User: The target is a HicB family antitoxin from Lactobacillaceae.

Target sequence: MKMLHYKDYYGTVNISEEDNVLYGKVIGIKGLLSYEGETVEELKQDFHNVVDEYIADCKRNNIKPQVSYKGTFNVRITPELHKDLAEYAEANNESLNSAVTTAIERLVLR

Starting binder: MPGAEWLIPAKSKEEAEERGKKLKEVLGLVKYKTFKFKDEYWLYFKLERYRKGKVIRKMMIEALREVYGDPPIVTKEEIKKLLKEVEEQ

A model of the two together, with the target as the first chain:
Amino acid sequence: MKMLHYKDYYGTVNISEEDNVLYGKVIGIKGLLSYEGETVEELKQDFHNVVDEYIADCKRNNIKPQVSYKGTFNVRITPELHKDLAEYAEANNESLNSAVTTAIERLVLR
Amino acid sequence: MPGAEWLIPAKSKEEAEERGKKLKEVLGLVKYKTFKFKDEYWLYFKLERYRKGKVIRKMMIEALREVYGDPPIVTKEEIKKLLKEVEEQ
Repeated sequence: MKMLHYKDYYGTVNISEEDNVLYGKVIGIKGLLSYEGETVEELKQDFHNVVDEYIADCKRNNIKPQVSYKGTFNVRITPELHKDLAEYAEANNESLNSAVTTAIERLVLR
Repeated sequence: MPGAEWLIPAKSKEEAEERGKKLKEVLGLVKYKTFKFKDEYWLYFKLERYRKGKVIRKMMIEALREVYGDPPIVTKEEIKKLLKEVEEQ
């Protein structure tokens, strides 16, 4: 499913049949930044508005705005998988981070 | 119509402010007040300043309930009286 994109923010798109509206939320940040609209155009506008309001609010409070994808995240894996990955990275003269990056690239790219 | 009004009790001024900081972490865009009234401390906020959509409001209420539970039920009249008395300070 395609997400909305505006500046450094991405957001979901969902249909509420009960309320007869489109809605979504910004992903990858702390805090619920949600939006809705009766049409795709209204939904996109509301998404733009909430992102702009969030950025403005951060400026007023001297806070650096979060963004949807900052390139860092936490994972939880088994100790055995951790060991196997560390051994692979060492055998290939790579950092653990580099080995993980390569694995992710294989998963999402060609 | 204005958004849902919330009154969250606190044991101290410090706890009320801590709960307000948590609120900002949950909603991302919200304004709140903390105050003392008759030897009790309170966190007050309205959702109207954040978003006024049907689905958006439901999502906010669900998120708030996960963090604060169901706050003490206070009548709209009691809230109005309290806020009027606090504003007259």

All structures and binding effects here are computed and would need experiments to confirm them.

Is it true that K54→H, in the binder's second helix, would leave binding unaffected?

Expert: Yes, predicted binding is essentially unaffected. Lysine rests against target D19 and makes a backbone hydrogen bond to E36. Histidine only grazes D19, but binder V55 gains a backbone bond there, perhaps compensating. The starting design remains the template, the best so far.

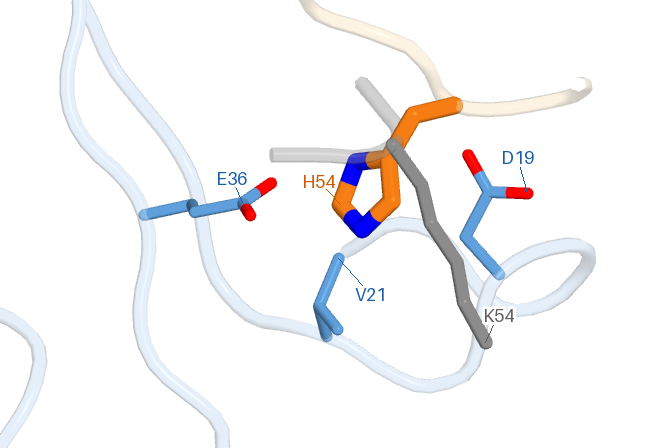
K54→H near target D19, V21 and E36, with the old side chain gray, the new one orange and target residues blue. Dashes in these pictures mark polar contacts in a single prediction; the description keeps to bonds found in a majority of the models.

User: Is binding gained or reduced with L27→I, in the first helix?

Expert: Gained, in the prediction. Leucine packs against target L32, whereas isoleucine pairs with it backbone to backbone. Binder E25 and K52 also form salt bridges to target K30 and D46, so the benefit may be indirect. This becomes the template.

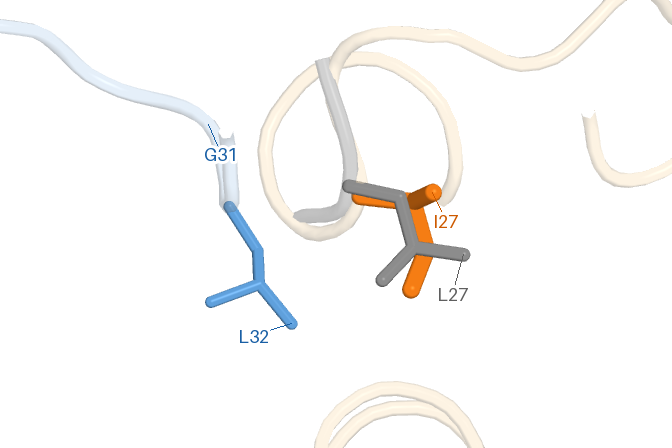
L27→I beside target G31 and L32.

User: Claim: the variant with G28→L, in the following loop, and the template bind about equally. True or false?

Expert: True, as modelled. Glycine scarcely reaches the target, while leucine packs against its G31, L32 and Y54. Binder E25 loses its bonds to target K30 and G31, which may cancel the gain. Glycine stays.

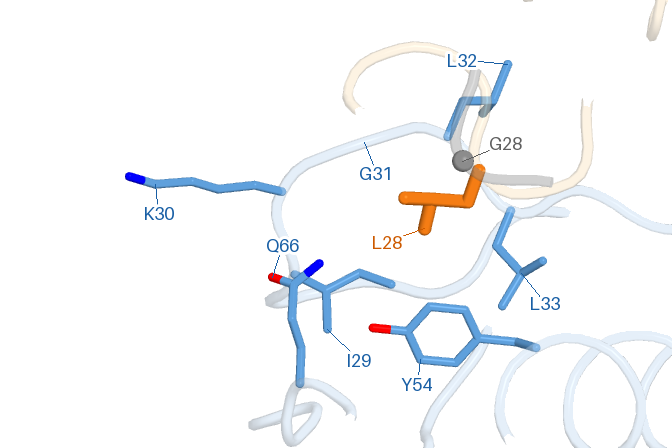
G28→L near target G31, L32 and Y54.

User: Would the K52→A variant bind weaker than the template, or stronger?

Expert: Much weaker, by prediction. This loop lysine forms a salt bridge with target D46, which alanine cannot make. The variant has no reliably modelled complex, suggesting the charge pair matters in this template. K52 stays.

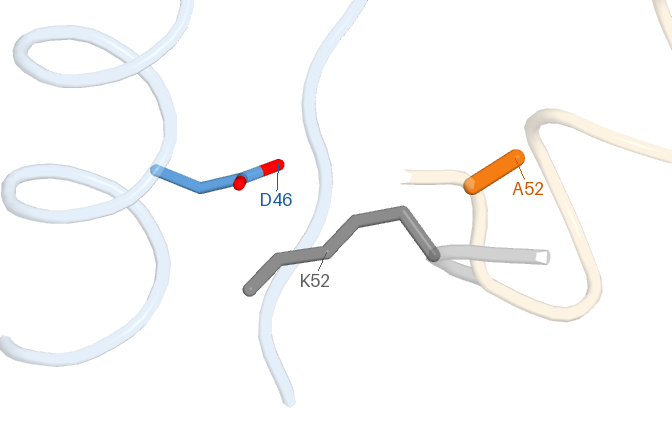
K52→A near target D46.

User: Is it true that R49→H with V55→P would leave binding unaffected?

Expert: No, binding is expected to drop. Loop residue R49 forms salt bridges with target D46 and E53 and bonds to the S34 backbone; histidine keeps only a hydrogen bond to E53. In the second helix, proline still packs against target D19 and Y23 but loses valine's backbone bond to E36. Either could be responsible, and neither is kept.

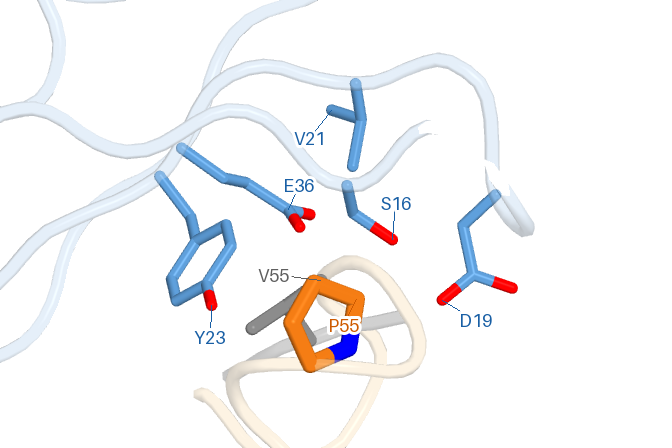
V55→P among target D19, V21, Y23 and E36.

User: Is binding gained or reduced with the loop mutations L29→I and V74→K?

Expert: Predicted binding is gained. Isoleucine covers the same target residues as leucine, L33, E53, Y54 and D57, and position 74 makes no lasting contact either way. Binder M59 adds packing against target Y23, but the contacts don't reveal which mutation helps. Both enter the template.

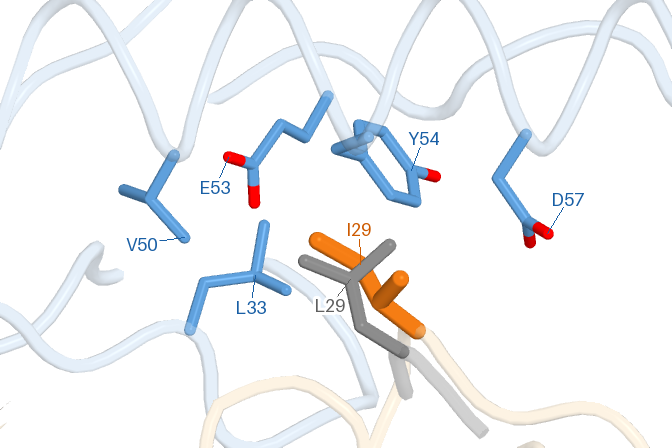
L29→I against target L33, E53, Y54 and D57.

User: Claim: the I56→T variant and the template bind about equally. True or false?

Expert: False; it is predicted to bind far worse. From the second helix, I56 lies against target strand residues S34, Y35 and E36. Smaller, polar threonine probably covers them poorly, and no dependable binding arrangement emerges. I56 stays.

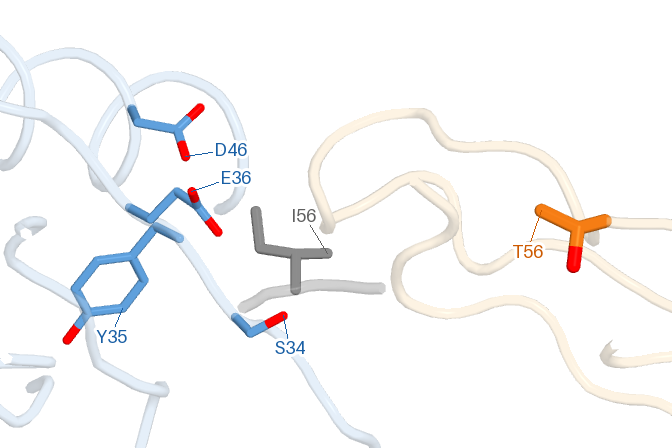
I56→T, laid onto the earlier design's pose, near target S34, Y35 and E36.

User: Would I56→M bind weaker than the template, or stronger?

Expert: Weaker, most likely. In the model, methionine retains packing against target S34 and Y35 and the backbone bond to E36, but no longer packs on E36. Isoleucine's branched shape seems to matter alongside hydrophobicity, and it stays.

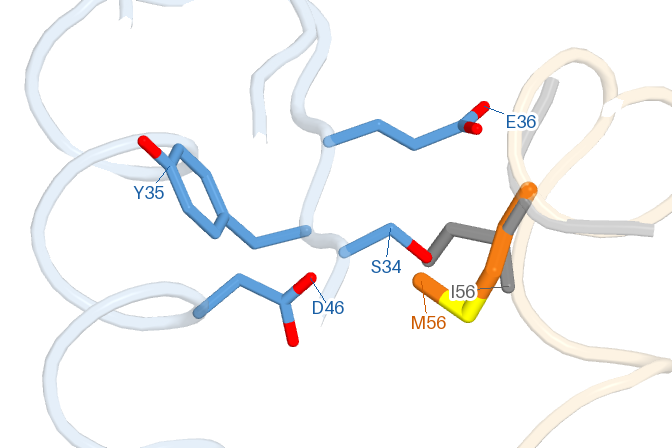
I56→M near target S34, Y35 and E36.

User: Is it true that V30→F with R49→M would leave binding unaffected?

Expert: No, predicted binding falls sharply, and the complex cannot be modelled with confidence. Loop residue V30 has no stable target contact, while methionine cannot replace R49's salt bridges to target D46 and E53. Lost charge is a plausible cause, though phenylalanine's bulk may contribute. Both are dropped.

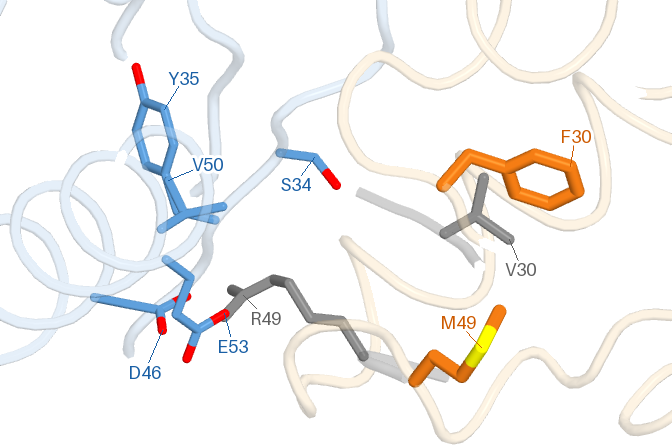
R49→M and V30→F, laid onto the earlier design's pose, with target S34, D46 and E53.

User: Is binding gained or reduced with I8→L, G28→L and G53→S together?

Expert: Gained, according to the model. Position 8, in the first strand, stays off the interface. L28 packs against target G31, L33 and Y54. Loop residue G53 only brushes target E36, whereas serine hydrogen-bonds to it and packs against D19. Binder R51 and K54 gain salt bridges to target D46 and E18. G28→L alone was neutral on an earlier template, and credit here cannot be assigned. All three join the template.

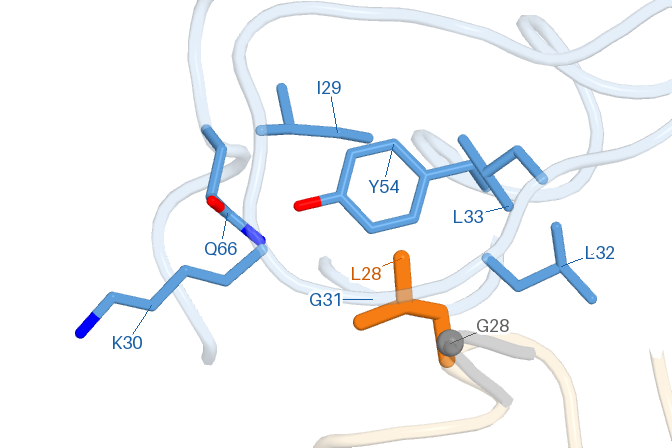
G28→L near target G31, L33 and Y54.

User: Claim: the L28→K variant and the template bind about equally. True or false?

Expert: False; its computed binding is far worse. Lysine keeps leucine's partners and adds bonds to the backbone of target K30 and L32. However, a charge beside target L33 and Y54 may be costly, and binder R49 loses its bond to target S34. L28 stays.

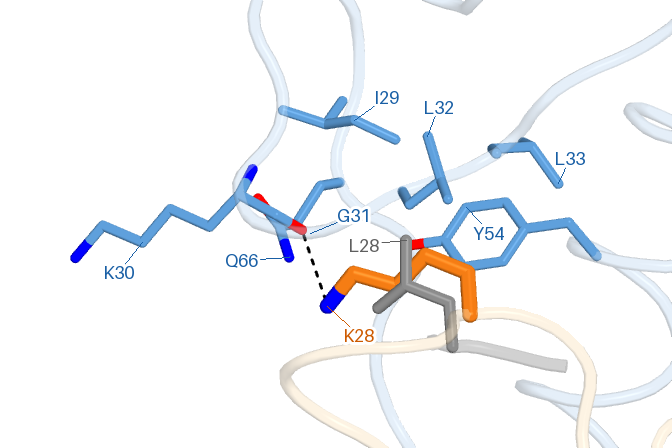
L28→K among target K30, L32, L33 and Y54.

User: Would I27→V with K58→Y bind weaker than the template, or stronger?

Expert: Much weaker, the prediction says. Both isoleucine and valine only skim target L32. In the second helix, K58 lightly touches target E18, and tyrosine has no consistent contact. Such small contact changes don't explain the drop. Neither mutation is kept.

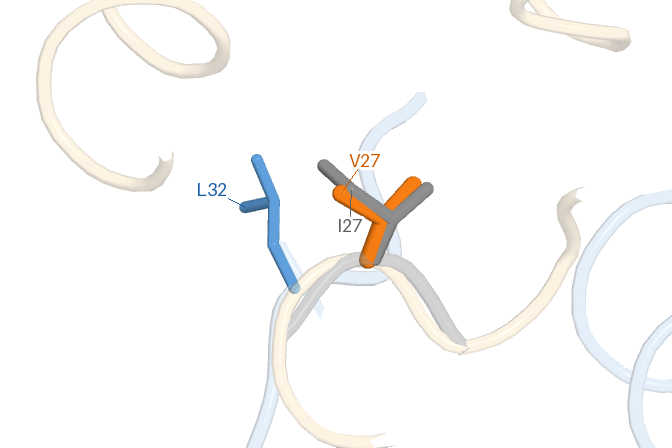
I27→V beside target L32.

User: Is it true that I29→V would leave binding unaffected?

Expert: No, a large drop is predicted. Valine touches the same target residues, L33, E53 and Y54, but with one carbon fewer it may fill the space less well. Binder R49 also loses its bond to target S34. Isoleucine stays.

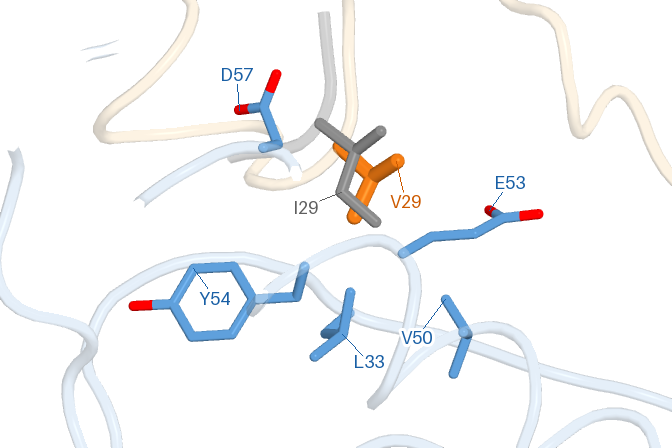
I29→V against target L33, E53 and Y54.

User: Is binding gained or reduced with E25→K, in the first helix?

Expert: Greatly reduced, as modelled. Either side chain makes only glancing contact with target K30 and G31, but reversing the charge could repel K30. Farther away, binder S53 and R49 lose hydrogen bonds to target E36 and S34. E25 stays.

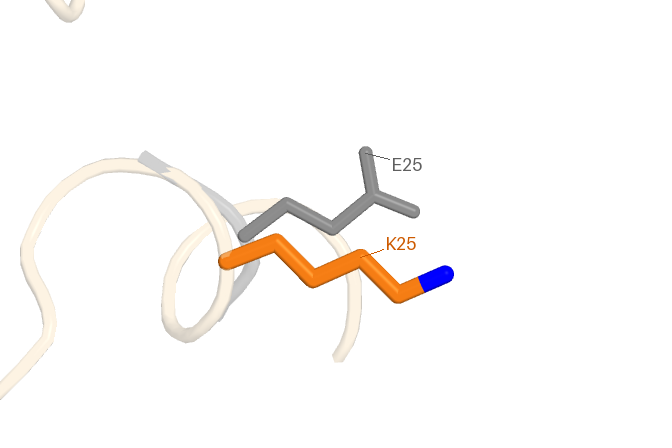
E25→K, with no target residue close enough to be drawn.

User: Claim: the L28→S variant and the template bind about equally. True or false?

Expert: False; it is expected to bind worse. Serine bonds to the backbone of target K30, G31 and L32 and still touches L33 and Y54, while binder R49 again loses its bond to target S34. As with lysine, extra polar bonds apparently don't replace a hydrophobic side chain in this template. L28 stays.

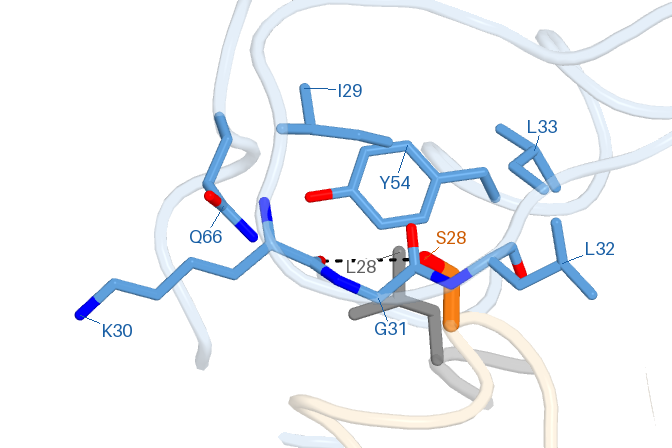
L28→S among target K30, G31, L32, L33 and Y54.

User: Would the variant with K24→E, E25→R and I56→V bind weaker than the template, or stronger?

Expert: Far weaker, by prediction. In the first helix, glutamate forfeits K24's salt bridge to target D57, and R25 puts positive charge near target K30 while hardly touching it. V56 keeps packing on target E36 and adds Y23. The individual effects cannot be separated, and none is kept.

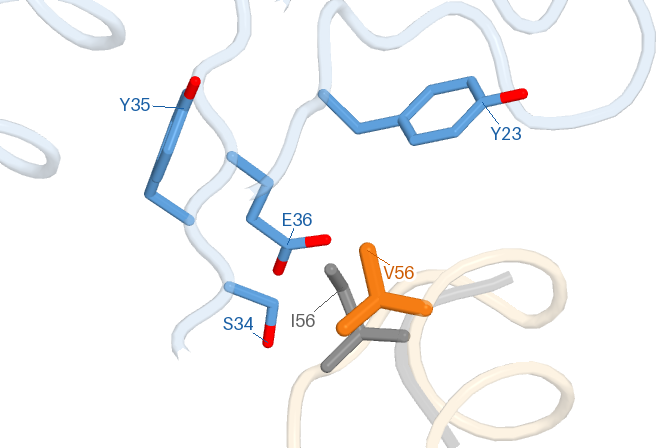
I56→V near target Y23 and E36.

User: Which design is best overall, and what does this target want?

Expert: The best carries I8→L, L27→I, G28→L, L29→I, G53→S and V74→K, and is predicted to bind far better than the starting design.

Final binder: MPGAEWLLPAKSKEEAEERGKKLKEVILIVKYKTFKFKDEYWLYFKLERYRKSKVIRKMMIEALREVYGDPPIKTKEEIKKLLKEVEEQ

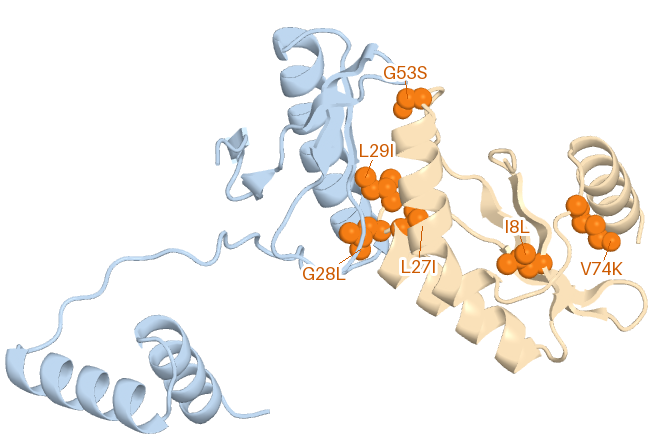
The whole final complex, with the target pale blue, the binder pale orange and side chains that differ from the start as orange spheres.

The predictions favor hydrophobic side chains at binder positions 28 and 29, leucine and isoleucine, against target L33 and Y54, and isoleucine at 56 against E36. Binder V55, M59 and M60 extend the packing across target Y23 and L32, while V26 pairs with the L32 backbone.

They also favor positive charges facing the target's acidic residues: binder R49 at D46 and E53, R51 and K52 toward D46, and K24 at D57. Binder K54 pairs with target E18, though histidine was tolerated there in the starting design. Binder S53 supplies a small hydrogen-bond donor for target E36.

They disfavor lysine or serine at binder position 28, valine at 29, threonine or methionine at 56, alanine at 52 and positive charge at 25. Replacing R49 also looks risky, although it was only changed alongside other mutations.